Antibody Fv mutations against a Succinivibrio Tir chaperone (CesT) family protein

Target sequence: MNFSKIIKKLSTVLDVELENAGGVCGIEIDGIPVIMQDCNDLILLRSDLGVLPEKNRERILSASLEANYLYQGTGGCTLAINGDTDHLCIQRYDFNERLDSPDDIAIMIQKFVYACKIWKSMLDDTNEQTTENNITKKENSLFESGIMP

Starting Fv, numbered sequentially along each chain: VH: DVQLQESGPSLVKPSQTLSLTCSVTGDFLIAFSISWIRKFPGNRLEYMGYVNLFDVERYNPSLKSRISITRDTSKNQYYLDLNSVTTEDTATYYCANFFLDYWGQGTLVTVSA VL: DIVLTQSPATLSVTPGNSVSLSCRASQSVSNNLHWYQQKSHESPRLLIKAASTRESGIPSRFSGSGSGTDFTLSINSVETEDFGMYFCQQSKRRIKTFGGGTKLEIK

The predicted pose of the binder on its target:
């Protein structure tokens, strides 16, 4: 089954129109941006989970590498850093020949999205803590200086 | 498959610390954020808080500084400590994953003199 | 603090009839509302996630609807195995809250 047929079957399963744009298809599921890419006999799923925070960075990197070991912590995915954006990303390959039925395609997407949601929720928790701390520091500084906008 | 199992004492005296363990086996992805929930005798459910793989902790404000949820990465175990308990803390305690689609069996803890 | 109010507190039904359970949120939770079943001496079981999405393995007689503040769990043709407690739960906040529950019992 080629990429265009996989996308057409997925479009039917999700009841949405999907477009194969030069071997790439994007969709958002449960707030997760999913990009599907044609790699001939393989389909690549990938998602950008967001900014890799400065705080707790070593713990996050260590945990991500440990999770990649035997794919046990990623649900069969690979965690990676986009060196150009410094974002944490998640990706997986699947064989086109194993995606013959609409049910198999739906299961692939559901498992990928579930893994994305778990890792994104933890990343967002860290980023929200950093944002909350920075806002609190700025507000306290304004009060201490006595200068009003 | 993932399995969550609560363990600890079934009887705790008032003013002591209630300490429970959640052991997780199987799919470790489910276990990266573990929540504690309790059910009081009147069938009221209360979400207590969670800890995740990045050591972020969030607690129900009603429990304030009495609660601590921690984890041991080497043993895939998660701990609940509830300080200064009273008879009102008598409940069935559950651990569950962050999205609450996987739950342990629960353990009844009675607080009584 | 998001309060979930379930009604009725108890619902008596003859097997084979259909029922609807209500959950009202004190403020909008969008579609971040989930339904659980808990039978005696069992752990809560997720039935419906995100207001209307049936969890894998849940019979098609269960369905959810609503958004924002008003949500409904429907059970078509209640079976004897369906009796027990039903809870709604919001996930708009990281500290979740549960409704007070509806007891579904045999008439």
């Amino acid at each position: 089954m080629n990429f265009s047929k996989i996308i057409k079957k997925l479009s039917t399963v999700l009841d949405v129109e999907l477009e194969n744009a030069g071997g790439v298809c994007g969709i958002e599921i449960d707030g997760i941006p999913v990009i599907m890419q044609d790699c001939n006999d393989l389909i690549l799923l990938r998602s950008d989970l967001g900014v890799l925070p400065e705080k707790n960075r070593e713990r996050i990197l260590s945990a991500s590498l440990e999770a990649n070991y035997l794919y046990q912590g990623t649900g069969g995915c690979t965690l990676a850093i986009n060196g150009d954006t410094d974002h944490l990303c998640i990706q997986r390959y699947d064989f086109n020949e194993r995606l013959d039925s609409p049910d198999d395609i739906a299961i692939m997407i559901q498992k990928f999205v579930y893994a994305c949601k778990i890792w994104k929720s933890m990343l967002d928790d860290t980023n929200e803590q950093t944002t909350e701390n920075n806002i609190t520091k700025k507000e306290n500084s304004l009060f201490e200086s006595g200068i009003m906008p | 498959d993932v399995q969550l199992q609560e363990s600890g004492p079934s009887l705790v005296k008032p003013s002591q610390t209630l300490s429970l363990t959640c052991s997780v086996t199987g799919d470790f992805l489910i276990a990266f954020s573990i929540s504690w929930i309790r059910k009081f005798p009147g069938n009221r459910l209360e979400y207590m808080g969670y800890v995740n793989l990045f050591d972020v902790e969030r607690y129900n404000p009603s429990l304030k500084s009495r609660i601590s949820i921690t984890r041991d990465t080497s043993k895939n175990q998660y701990y609940l400590d509830l300080n200064s308990v009273t008879t009102e803390d008598t409940a069935t305690y559950y651990c569950a994953n962050f999205f609450l689609d996987y739950w342990g069996q629960g353990t009844l803890v009675t607080v009584s003199a | 603090d998001i309060v979930l109010t379930q009604s009725p507190a108890t619902l008596s039904v003859t097997p084979g009839n259909s029922v609807s359970l209500s959950c009202r949120a004190s403020q909008s939770v969008s579609n971040n509302l989930h339904w659980y079943q808990q039978k005696s001496h069992e752990s809560p079981r997720l039935l419906i996630k995100a207001a209307s999405t049936r969890e894998s393995g849940i019979p098609s007689r269960f369905s959810g609807s609503g958004s924002g503040t008003d949500f409904t769990l429907s059970i078509n043709s209640v079976e004897t195995e369906d009796f027990g407690m039903y809870f709604c739960q919001q996930s708009k906040r990281r500290i979740k809250t549960f409704g007070g529950g509806t007891k579904l019992e045999i008439k």

All structures and binding outcomes here come from computation, not from experimental measurement.

1. Heavy-chain V56K gives a large predicted loss against the starting Fv, our initial working design. In CDR-H2, V56 rests against the target's D125 and Q129. Lysine might seem suited to an acidic neighbor, but the mutant has no reliable pose, so perhaps this spot needs a compact side chain.

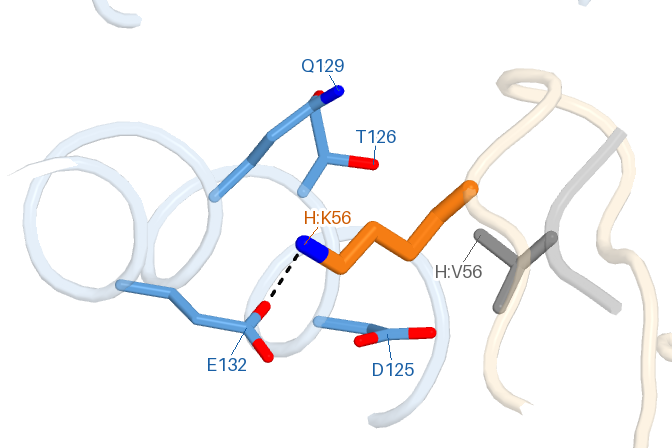
Heavy-chain V56K beside target D125, T126, Q129 and E132, with the old side chain gray, the new one orange and target residues blue. Each close-up shows one of several predicted models, with close polar atoms joined by dashes; the discussion ignores those that don't recur across predictions.

2. Heavy-chain R58Y is predicted to bind much worse. This CDR-H2 arginine forms salt bridges with the target's D125 and E128, and the mutant cannot be placed confidently. Tyrosine can hydrogen-bond, but it lacks the positive charge that this acidic patch probably needs.

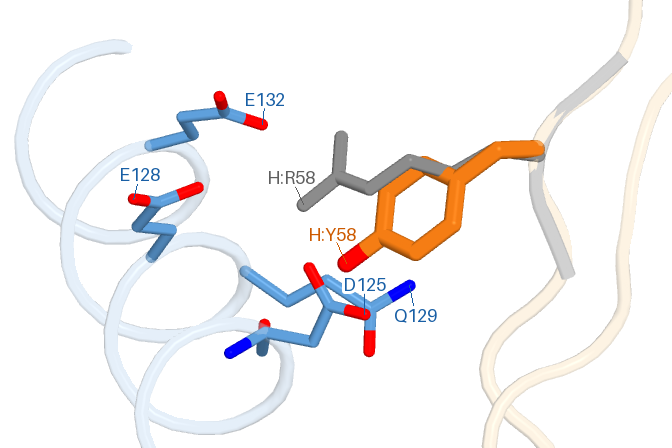
Heavy-chain R58Y overlaid on the earlier pose, near target D125, E128, Q129 and E132.

3. Heavy-chain D101T is disfavored by the calculation. The CDR-H3 aspartate hydrogen-bonds to the target's Y114, whereas threonine makes no lasting target contact and the pose shifts. A carboxylate is likely the better partner for that tyrosine's hydroxyl.

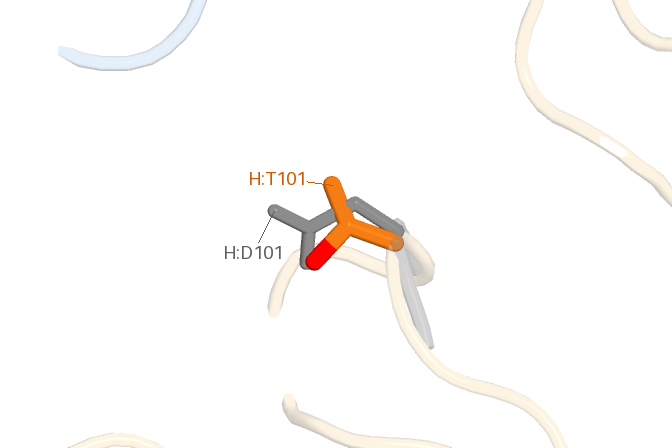
Heavy-chain D101T, with the old binder overlaid on the new pose and no target residue near enough to draw.

4. Heavy-chain F28R+L29Q+F54V with light-chain R94L is inferior by the score, and the pose moves. In CDR-H1, position 28 trades contact with the target's Q72 for a potentially repulsive approach to K111, while position 29 leaves G73, A115 and I118 for Q72. In CDR-H2, valine keeps the target's I60 and M122 and picks up R59, but loses F54's contacts with N56, A63 and W119. In CDR-L3, leucine only grazes the target's D125, where R94 forms salt bridges to D125 and E128. Heavy-chain F32 also loses much of its packing. No single mutation can be blamed.

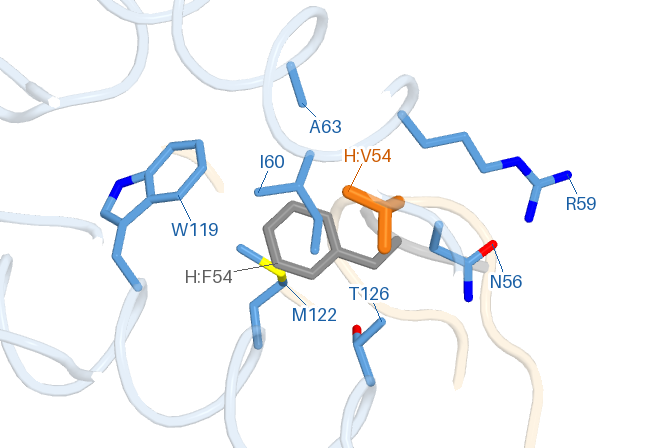
Heavy-chain F54V among target N56, R59, I60, A63, W119, M122 and T126.

5. Heavy-chain L53K+F54Y+R58Q+D101I is expected to reduce affinity sharply. L53 and F54 of CDR-H2 ordinarily share a hydrophobic patch formed by the target's A63, W119 and M122. The mutant brings a charge and a hydroxyl there, and also removes the R58 salt bridges and the D101 hydrogen bond. Any of these could contribute, and no dependable pose emerges.

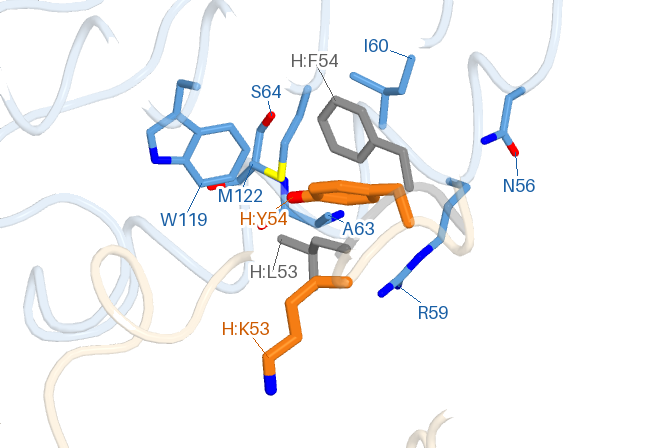
Heavy-chain F54Y and L53K overlaid on the earlier pose, with target N56, R59, I60, A63, S64, W119 and M122.

6. Heavy-chain F54R alone produces a large predicted loss. The phenylalanine lies against the target's I60, A63, W119 and M122, and the mutant's pose is uncertain. Arginine plausibly suffers twice, matching that nonpolar surface poorly and bringing positive charge near the target's R59.

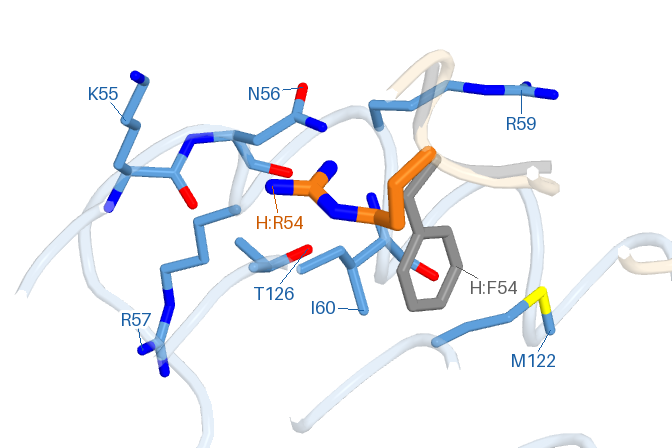
Heavy-chain F54R overlaid on the earlier pose, near target K55, N56, R57, R59, I60, M122 and T126.

7. Heavy-chain F54L+V56P+F99G with light-chain R94Y is strongly disfavored by the calculation. Glycine deletes the CDR-H3 ring that contacts the target's Y114, K117 and I118. Leucine shrinks the hydrophobic side chain at 54, proline constrains CDR-H2, and tyrosine cannot make the light-chain salt bridges. The pose is unresolved and the individual effects cannot be separated.

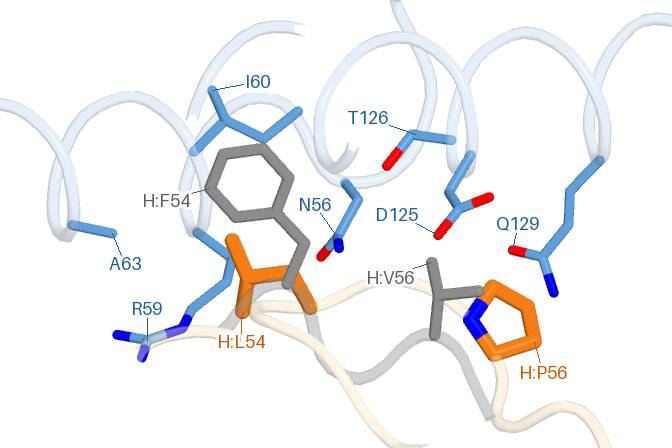
Heavy-chain F54L and V56P overlaid on the earlier pose, with target N56, R59, I60, A63, D125, T126 and Q129.

8. Light-chain R94L by itself is predicted to bind far worse. Leucine cannot pair with the target's D125 and E128, which probably accounts for the lack of a trustworthy pose. The contacts don't explain why mutant 4, which includes this mutation, suffers less.

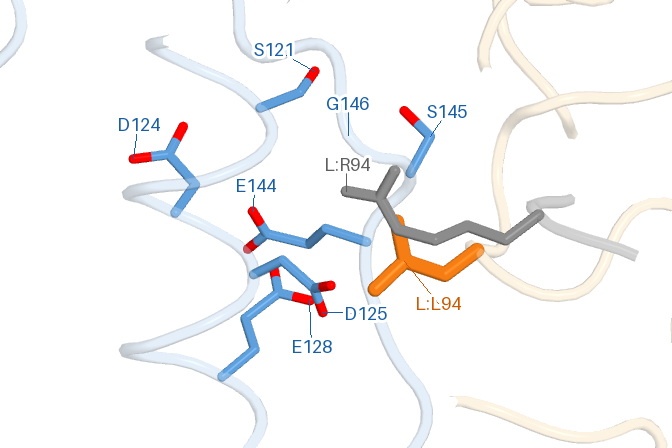
Light-chain R94L near target S121, D124, D125, E128, E144, S145 and G146.

9. Heavy-chain D101E gives a predicted gain and becomes the working design. Glutamate preserves the hydrogen bond to the target's Y114 and also packs against that residue, as heavy-chain L29 now does too. Read alongside D101T, this suggests that the carboxylate matters and that an extra methylene improves the fit.

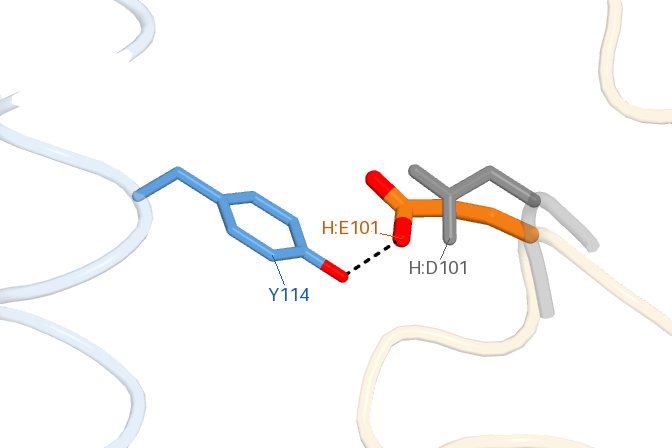
Heavy-chain D101E beside target Y114.

10. Heavy-chain Y50N+N52T+R58V+F99V is far inferior to the new working design by the score. Before mutation, Y50 and N52 of CDR-H2 hydrogen-bond to the target's D125, R58 pairs with D125, E128 and E132, and F99 covers Y114, K117 and I118. Disturbing the polar network while shrinking a hydrophobic contact may be too much, as the model finds no convincing pose.

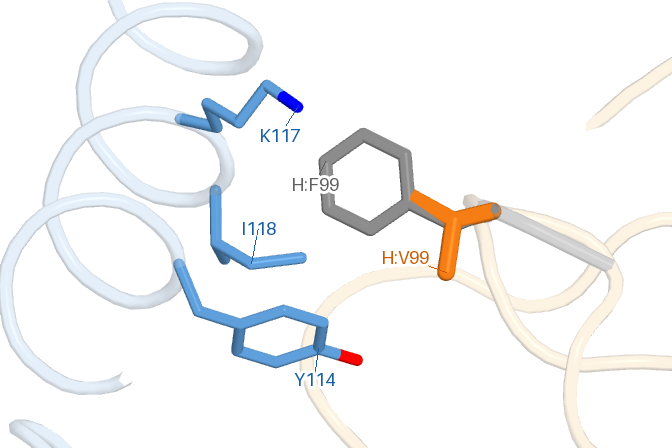
Heavy-chain F99V overlaid on the earlier pose, with target Y114, K117 and I118.

11. Heavy-chain F98E is expected to enhance affinity and joins D101E in the working design. This CDR-H3 position goes from simply touching the target's S121 to hydrogen-bonding with it, so a polar partner seems to suit the serine. CDR-H2 adjusts too: F54 reaches the target's L123, V56 meets T126, and E57 gains a backbone hydrogen bond to Q129, though N52 loses its bond to D125.

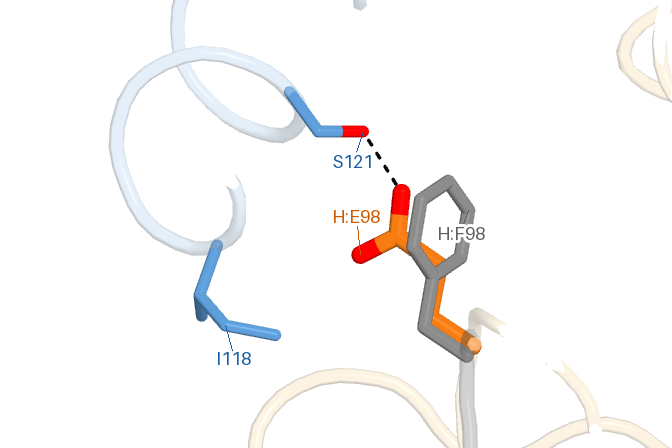
Heavy-chain F98E beside target I118 and S121.

12. Light-chain R94L, now on the F98E+D101E background, again brings a large predicted loss. Here the arginine hydrogen-bonds to the target's S121 as well as pairing with D125 and E128, while leucine merely brushes the two acids. The recently gained contacts from heavy-chain F54 to L123 and E57 to Q129 vanish too, suggesting that R94 helps seat the wider interface.

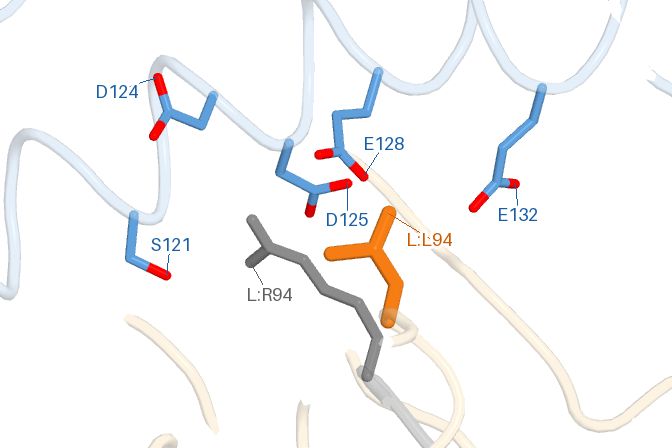
Light-chain R94L near target S121, D124, D125, E128 and E132.

13. Heavy-chain F28L+I30Y+F32L+I34R is favored by the calculation, and all of these CDR-H1 mutations enter the working design. L28 still touches the target's Q72, and Y30 still meets Y114. L32 keeps I118, W119 and M122 but gives up G73, while the unchanged L29 gains G75. Position 34 has no stable target contact before or after. The loop may fit more snugly, but the contacts change little and no one mutation can take the credit.

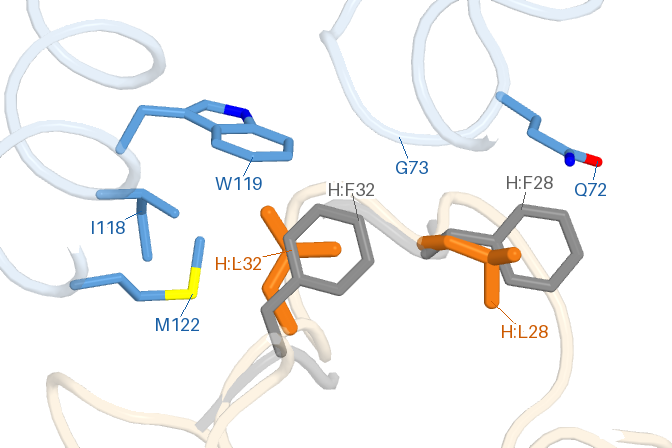
Heavy-chain F32L and F28L with target Q72, G73, I118, W119 and M122.

14. Heavy-chain L29Y+Y30I+N52I+D55W is predicted to bind much worse. L29 nestles against the target's T74, G75, Y114 and A115, where tyrosine may be too bulky. Tryptophan removes a salt bridge from D55 in CDR-H2 to the target's R59, and the isoleucines replace residues touching Y114 and M122. Without a credible pose, the cause stays open.

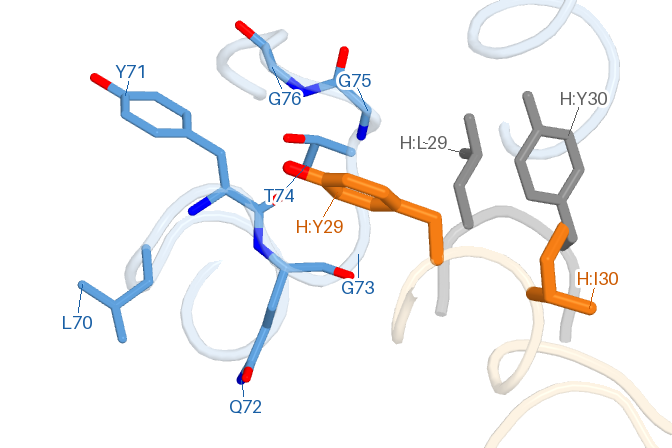
Heavy-chain L29Y and Y30I overlaid on the earlier pose, beside target L70, Y71, Q72, G73, T74, G75 and G76.

The best design overall is mutant 13, carrying heavy-chain F28L+I30Y+F32L+I34R+F98E+D101E and the original light chain. It shows a large predicted gain over the start, with a confidently modelled interface.

Final sequence: VH: DVQLQESGPSLVKPSQTLSLTCSVTGDLLYALSRSWIRKFPGNRLEYMGYVNLFDVERYNPSLKSRISITRDTSKNQYYLDLNSVTTEDTATYYCANEFLEYWGQGTLVTVSA VL: DIVLTQSPATLSVTPGNSVSLSCRASQSVSNNLHWYQQKSHESPRLLIKAASTRESGIPSRFSGSGSGTDFTLSINSVETEDFGMYFCQQSKRRIKTFGGGTKLEIK

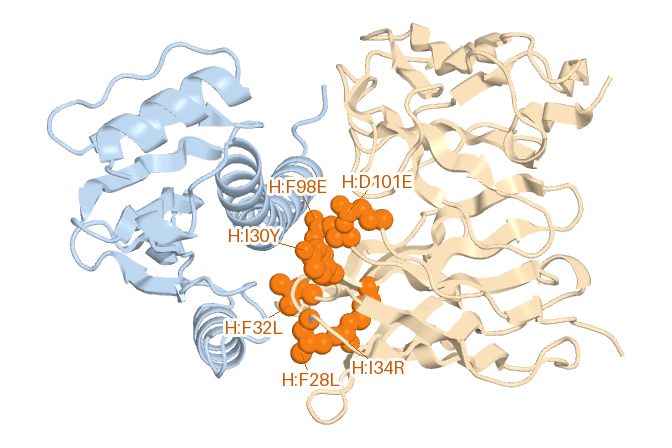
The whole final complex, with the target pale blue, the binder pale orange and side chains that differ from the start as orange spheres.

For this target, the predictions favor arginines at heavy-chain 58 and light-chain 94, facing the acidic helical patch of D125, E128 and E132. They favor glutamates at heavy-chain 101 and 98 to hydrogen-bond with the target's Y114 and S121. Heavy-chain F54 suits the hydrophobic surface around the target's I60, A63, W119 and M122. Nonpolar heavy-chain L29, L32, L53 and F99 supply further packing, though these positions are only tested in combination.

The calculations argue against making either arginine neutral, giving up the acid at heavy-chain 101, or putting long positive side chains at heavy-chain 54 or 56, even with target acids close to the latter.